Client: The target is a putative quinol monooxygenase from Streptomyces hygroscopicus.

Target sequence: MSHTYLQIIVDYQIESGAEQTVLEALAHLAADSRQEPGNLSYEFFRDVEDPLHVVVLERYTDDEAFAAHRASPHFATIATEQIIPHLTERVVRTFSSR

Starting nanobody: QVQLQESGGGLVQPGGSLRLSCAASGTIGSIPFIGWYRQAPGKERELVASIDNFGFPTYAESVEGRFTISRDNVKNTLYLQMNSLKPEDTAMYYCRDDGSGSWGQGTQVTVSS

Backbone model:
């Protein structure tokens, strides 16, 4: 039994006018990502002070699980094709829990 | 399947810099995620940085602001510029294609205290 997990924090900056498109796609991506064997959680939040800024909080069992997430068909069809093209900035940080 | 070979490791003093290179046998620009992992003695291998085929980087929080990942699609080479090195950065550094799961053989970075 392990206490360790990989915390991912993603900051999106959405291109003006694409908010609904990105948020709807993100809801689908979250649902599919939660079905991955290595995903522990997937949550996303809109910044009340900047409605074009979204924070995504993801947890995976380890770096292999995160790599598998990014290699998945739903990442390609939703994140790569429907979300990322509408972003002006995307910053991804990883944090190991002890 | 892509073959990867790292170079550029070495012994440096704290505060020093190194630039790691990873030569790829195939077209690096089409790889969705390629990156650097490291393994210190007695620790698990961890992601240090990766870059996607749009050029967006991912960094471990522990290296953010000090390390910069980049790639040269003409030379099919992935780079890791490591600045402000600390003893805790001492590790074997590996290049990896996250899609195929291919690993390089590693290059040692040692930061002497």
């Amino acid at each position: 039994m392990s206490h360790t997990y990989l915390q991912i924090i993603v900051d999106y900056q959405i291109e003006s006018g694409a908010e609904q498109t990105v948020l709807e796609a993100l809801a689908h991506l979250a649902a599919d990502s939660r079905q991955e064997p290595g995903n522990l959680s997937y949550e996303f939040f809109r910044d009340v002070e900047d409605p074009l800024h979204v924070v995504v909080l993801e947890r995976y069992t380890d770096d292999e699980a995160f790599a598998a997430h990014r290699a998945s068909p739903h990442f390609a069809t939703i994140a790569t094709e429907q979300i990322i093209p509408h972003l002006t900035e995307r910053v991804v940080r990883t944090f190991s829990s002890r | 399947q892509v073959q990867l070979q790292e170079s550029g490791g070495g012994l440096v003093q704290p505060g020093g810099s190194l630039r790691l290179s990873c030569a790829a046998s195939g077209t690096i620009g089409s790889i969705p995620f390629i990156g650097w992992y490291r393994q210190a003695p007695g620790k698990e291998r961890e992601l240090v940085a990766s870059i996607d085929n749009f050029g967006f980087p991912t960094y471990a929080e522990s290296v953010e602001g000090r390390f910069t990942i980049s790639r040269d699609n003409v030379k099919n080479t992935l780079y890791l510029q490591m600045n402000s090195l600390k003893p805790e950065d001492t590790a074997m550094y590996y290049c990896r294609d996250d899609g195929s799961g291919s690993w390089g053989q590693g290059t040692q970075v040692t930061v002497s205290s």

Consultant: Every structure and outcome discussed here is a computational prediction, and none comes from an experiment.

Client: With each chain numbered sequentially, what does F33L+T58D+Y59D do to the binder in round 1?

Consultant: It gives a large predicted loss. In the starting design, the parent for now, F33 rests against the target's R70 and F75, T58 hydrogen-bonds to that arginine, and Y59 pairs its backbone with target V92 and T94. The variant has no reliable placement, so the blame cannot be divided among the substitutions.

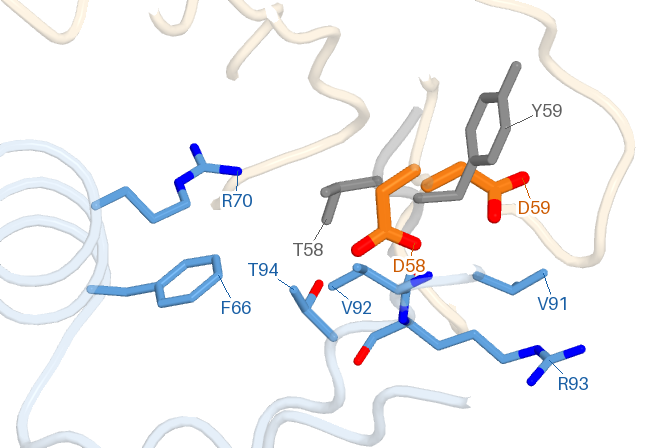
T58D+Y59D overlaid on the parent's pose near target R70, V92 and T94, with old side chains gray, new ones orange and target residues blue. Only one of the repeated predictions is pictured each time, with dashes for its possible hydrogen bonds; some don't hold up in repeat predictions, and the text doesn't count them.

Client: Round 2 tries F33W+S50T+F56Y. How does it fare?

Consultant: It is far less likely to bind, by the model. The parent's F33 and S50 both meet target R70, while F56 lies against target I84 and R90. Each substitution keeps similar chemistry but adds bulk, so crowding is plausible, though there is no dependable complex to confirm it.

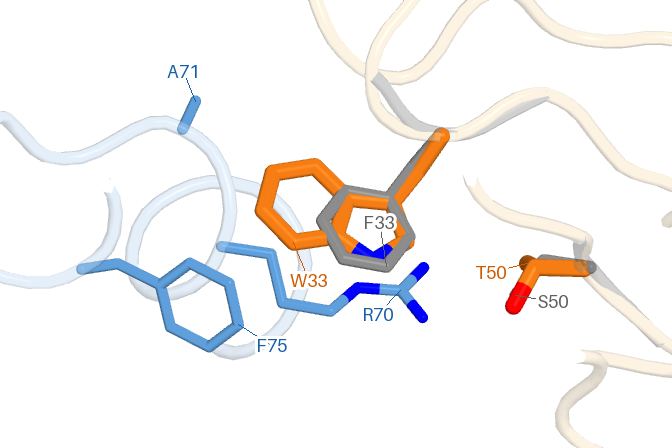
F33W+S50T superimposed on the parent's pose, with target R70, A71 and F75.

Client: And D52N+D98E in round 3?

Consultant: The modelled interface deteriorates sharply, leaving no trustworthy pose. The binder's D52 and D98 form salt bridges with target R90 and R70, respectively. Asparagine removes one charge and glutamate moves the other outward by a carbon, and either could upset the pairing.

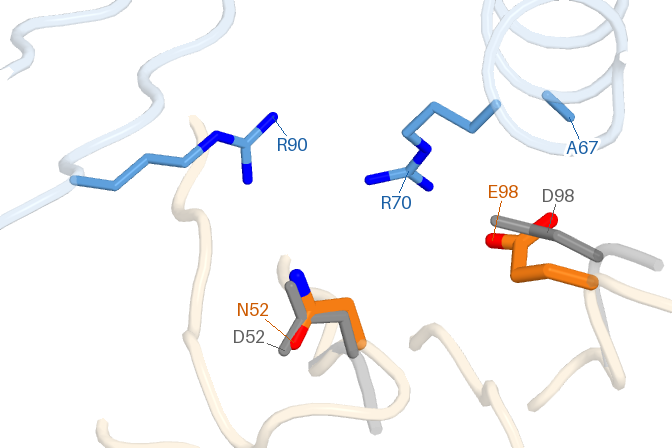
D52N+D98E laid over the parent's pose beside target A67, R70 and R90.

Client: What comes of F33W+Y59D in round 4?

Consultant: A predicted loss. W33 still lies against target R70 and F75, and D59 keeps the backbone bonds to target V92 and T94. The binder's E64, however, stops packing against target R93, which may contribute. Both new residues can evidently fit a modelled complex, even though the pair does worse.

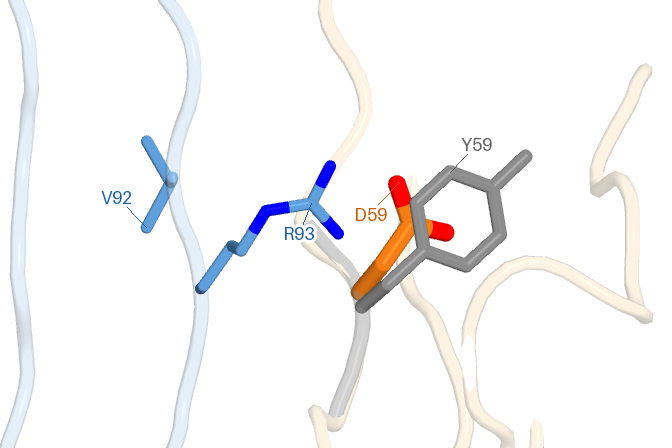
Y59D with target V92 and R93.

Client: Round 5 pairs Y59N+R96N. What happens?

Consultant: The pair is predicted to be very damaging, and the binding geometry becomes uncertain. The binder's R96 makes a salt bridge with the target's E64, which neutral asparagine cannot replace. Since position 59 bonds through its backbone, I suspect the lost charge, but neither substitution is tested alone.

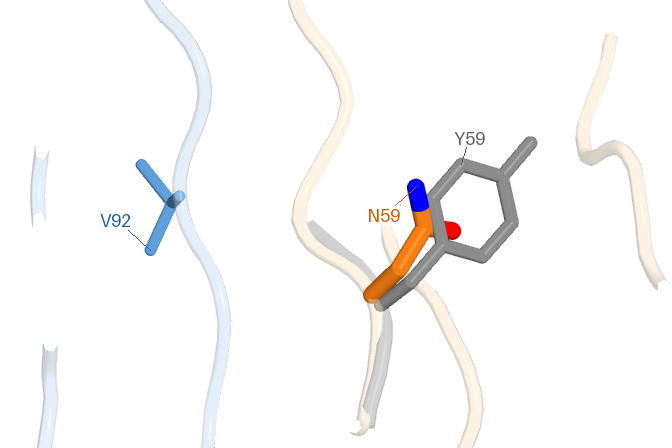
Y59N next to target V92.

Client: How about F33Y+N53Q in round 6?

Consultant: This is a predicted gain, and it becomes the parent. Y33 keeps the ring against target R70 and F75 and adds a hydrogen bond to target R90. Q53 grazes target T80, whereas N53 has no stable contact. Elsewhere, binder L47 gains packing with target D63, and binder F56 loses it with target I84. The new hydrogen bond may help, but the gain belongs to the pair.

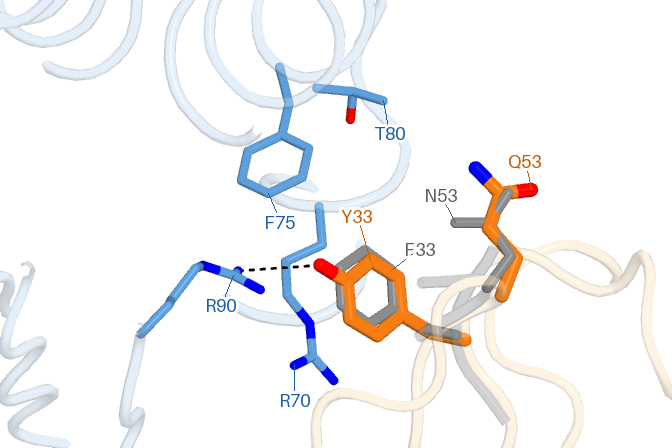
F33Y+N53Q with target R70, F75, T80 and R90.

Client: What does T58V+R96N do in round 7?

Consultant: By the model, it is far less likely to bind than the new parent, and no pose is convincing. Valine is about threonine's size but lacks the hydroxyl suited to bonding with target R70. R96N again removes the charge facing target E64, so either polar contact could be the costly one.

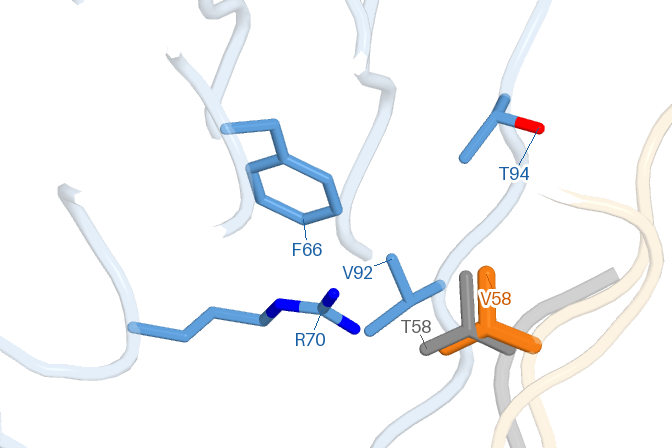
T58V among target F66, R70, V92 and T94.

Client: Round 8 brings G29S+P57T+Y59A. What is the outcome?

Consultant: The modelled interface improves, and all three are carried into the next parent. A59 keeps the backbone bonds to target V92 and T94, suggesting that pairing with this strand needs no tyrosine ring. Position 29 still has no lasting contact, and 57 still only brushes target V92. Binder F56 regains target I84, while L47 loses its packing with target D63. These contacts do not clearly explain the gain.

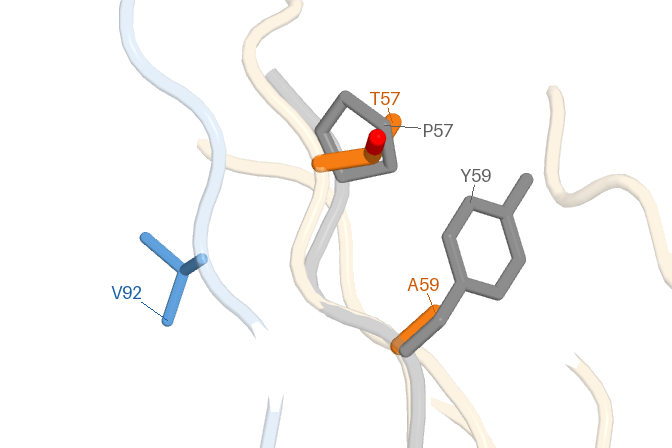
P57T+Y59A beside target V92.

Client: And F54Q+F56S in round 9?

Consultant: That is a large predicted loss. The parent's F54 leans on target T80, and F56 on target I84 and R90. Neither glutamine nor serine holds a steady contact there. This patch seems to need broad nonpolar surfaces that the polar replacements cannot supply.

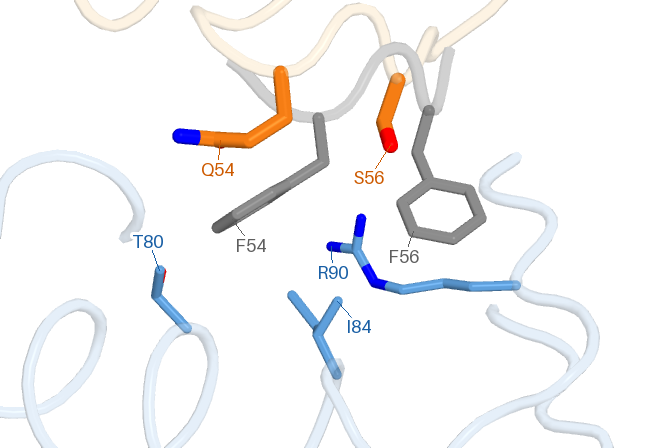
F54Q+F56S with target T80, I84 and R90.

Client: Round 10 is F56E+T58F+G99W. How does it compare?

Consultant: It is predicted to be severely damaging, with no reliable complex. F56E puts a charge where a ring covers target I84, T58F swaps a small hydrogen-bonding partner of target R70 for a bulky ring, and G99W adds a large side chain near target A71. Any of them could be responsible.

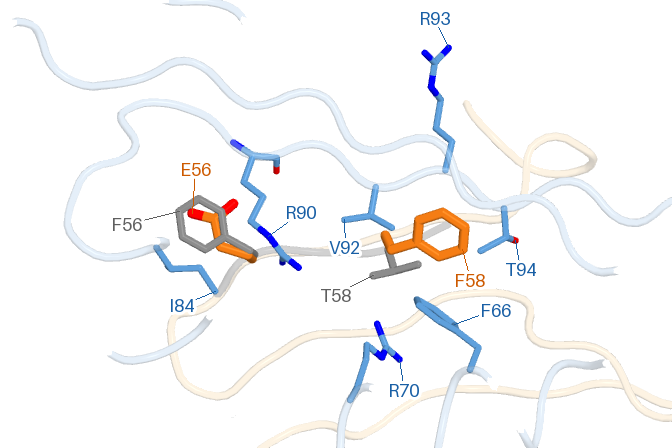
F56E+T58F overlaid on the parent's pose near target R70, I84, R90 and V92.

Client: What about Y33I+G99R in round 11?

Consultant: Binding becomes much less likely, by the model, and the pose is unresolved. Isoleucine removes the flat ring lying against target R70 and F75. Arginine replaces a glycine that just reaches target A71, and may bring an unwelcome positive charge near target R70.

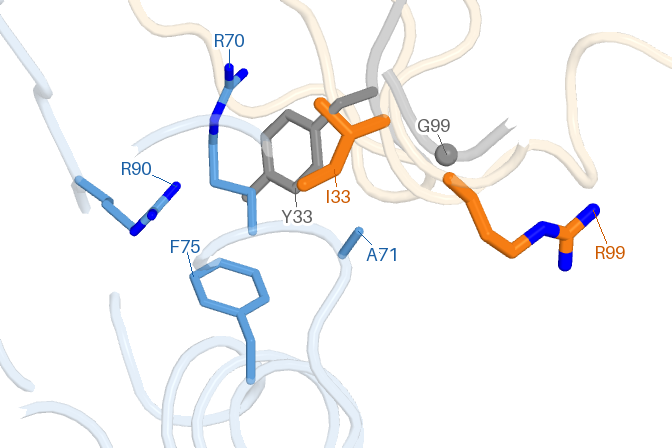
Y33I+G99R with target R70, A71, F75 and R90.

Client: Round 12 tests Q53T+T58W. What follows?

Consultant: A large predicted loss, without a credible pose. The parent's Q53 only skims target T80, whereas T58 bonds to target R70 and sits against target V92. Fitting tryptophan into that space looks the likelier problem.

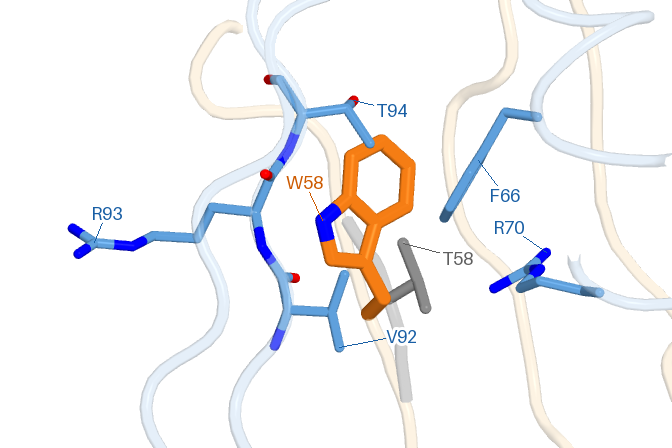
T58W superimposed on the parent's pose among target F66, R70, V92 and T94.

Client: And F56D+D98L in round 13?

Consultant: The modelled interface deteriorates badly, and the binder cannot be placed with confidence. Leucine cannot keep D98's salt bridge to target R70, and aspartate offers little of F56's packing surface for target I84 and R90. An acid near that R90 might look attractive, but neither variant with one at binder position 56 does well.

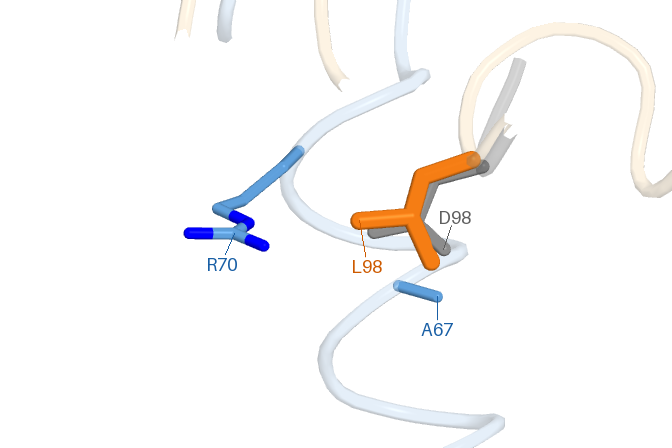
D98L laid over the parent's pose beside target A67 and R70.

Client: What does round 14, Y33W+T58W+D98F, give?

Consultant: It gives a heavy predicted loss and no dependable geometry. All three parent residues touch target R70, through packing, a hydrogen bond and a salt bridge, respectively. Three large aromatics probably crowd that arginine while depriving it of two polar partners.

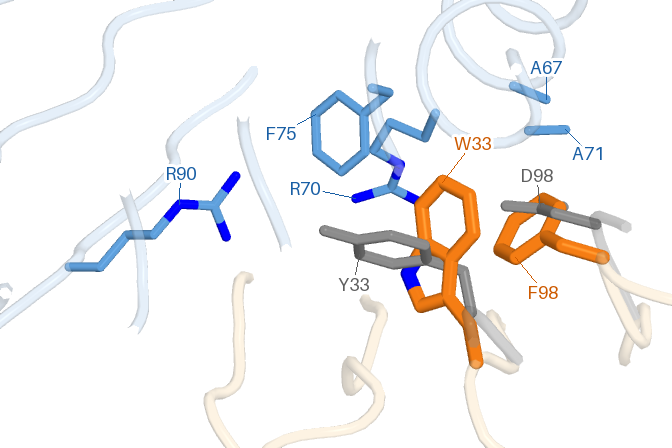
Y33W+D98F overlaid on the parent's pose with target A67, R70, F75 and R90.

Client: How does T58F+A59I fare in round 15?

Consultant: The model makes it far less likely to bind, with no settled pose. Both positions lie along the target strand carrying V92 and T94, where extra bulk could disturb the backbone pairing. T58F also gives up the side-chain hydroxyl near target R70.

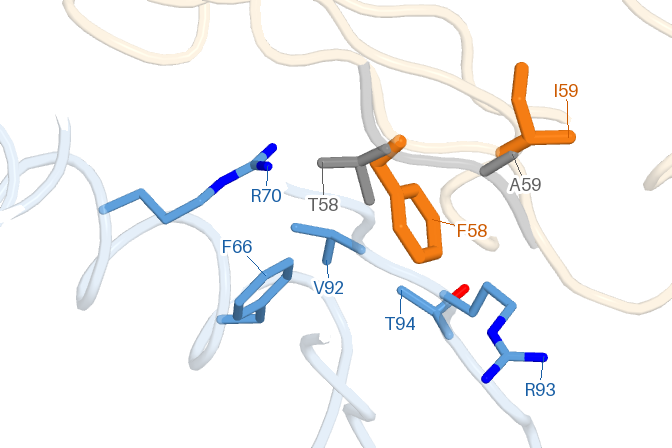
T58F+A59I placed on the parent's pose near target F66, R70, V92 and T94.

Client: Round 16 combines F54W+T57I+T58Q. What is the result?

Consultant: The combination is predicted to be highly damaging, and its placement is uncertain. Glutamine can hydrogen-bond, but may be too long to take threonine's place between target R70 and V92. The larger residues at 54, by target T80, and at 57, by target V92, could also contribute.

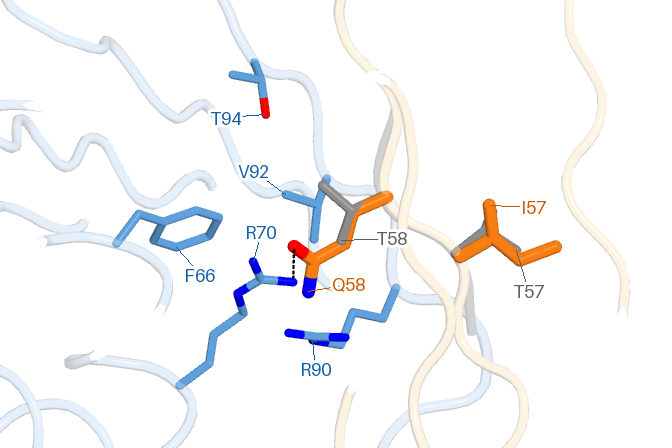
T57I+T58Q with target F66, R70, R90, V92 and T94.

Client: What about Y33F+G99I in round 17?

Consultant: It is predicted to be advantageous and becomes the parent. I99 packs against target A71, which glycine scarcely reaches, and F33 keeps the ring contacts with target R70 and F75. Binder F56 also picks up target E89. The added nonpolar contact at 99 is a plausible cause, though it is not separated from the return to phenylalanine.

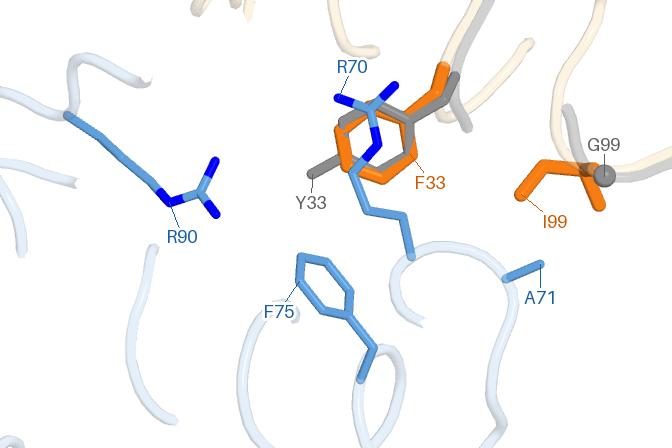
Y33F+G99I with target R70, A71, F75 and R90.

Client: And F54D+A59T in round 18?

Consultant: A predicted loss, so the parent stays. F54 covers target T80 and I84, while D54 only grazes the isoleucine. T59 preserves the backbone bonds, but binder T58 loses its hydrogen bond to target R70. A close approach of like charges, binder E44 and target D62, also disappears, apparently without making up for those losses.

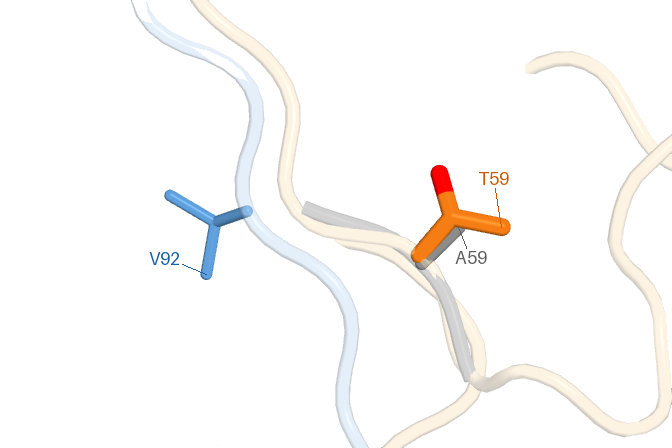
A59T beside target V92.

Client: Which design is best overall?

Consultant: The one from round 17, which by the model is far more likely to bind than the start. It carries G29S+N53Q+P57T+Y59A+G99I, with position 33 back at phenylalanine, and its interface is predicted with confidence.

Its sequence: QVQLQESGGGLVQPGGSLRLSCAASGTISSIPFIGWYRQAPGKERELVASIDQFGFTTAAESVEGRFTISRDNVKNTLYLQMNSLKPEDTAMYYCRDDISGSWGQGTQVTVSS

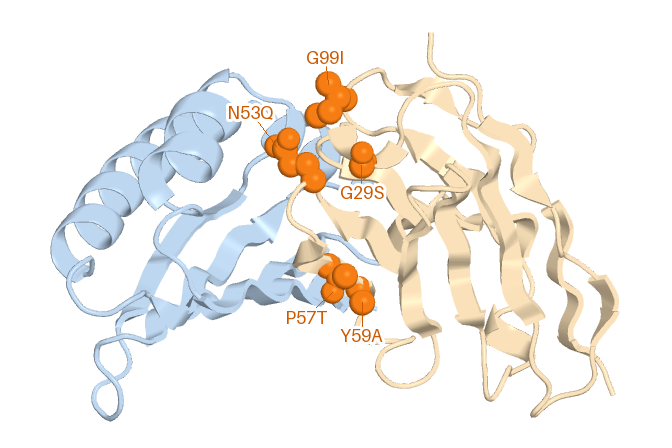
The final complex, with the target pale blue, the binder pale orange and side chains that differ from the start as orange spheres.

Client: So what does this target want from a binder?

Consultant: The predictions favor surrounding target R70 with an aromatic ring at binder position 33, either phenylalanine or tyrosine, small hydroxyl residues at S50 and T58, and a salt bridge from D98. Nearby, the best design sets the nonpolar I99 against target A71 and pairs R96 with target E64.

They also favor phenylalanines at binder positions 54 and 56, covering target T80, I84, E89 and R90. Binder T57, A59 and E61 pair through their backbones with the target strand at V92 and T94, and alanine is enough at 59. The framework's L47 adds contacts with target D63 and F66.

The predictions argue against polar or acidic replacements at 54 and 56, losing the ring at 33, removing the charges at 96 and 98, and replacing T58, since every variant that does so suffers a large modelled loss. Because the substitutions always come in groups, these preferences for single positions remain inferences.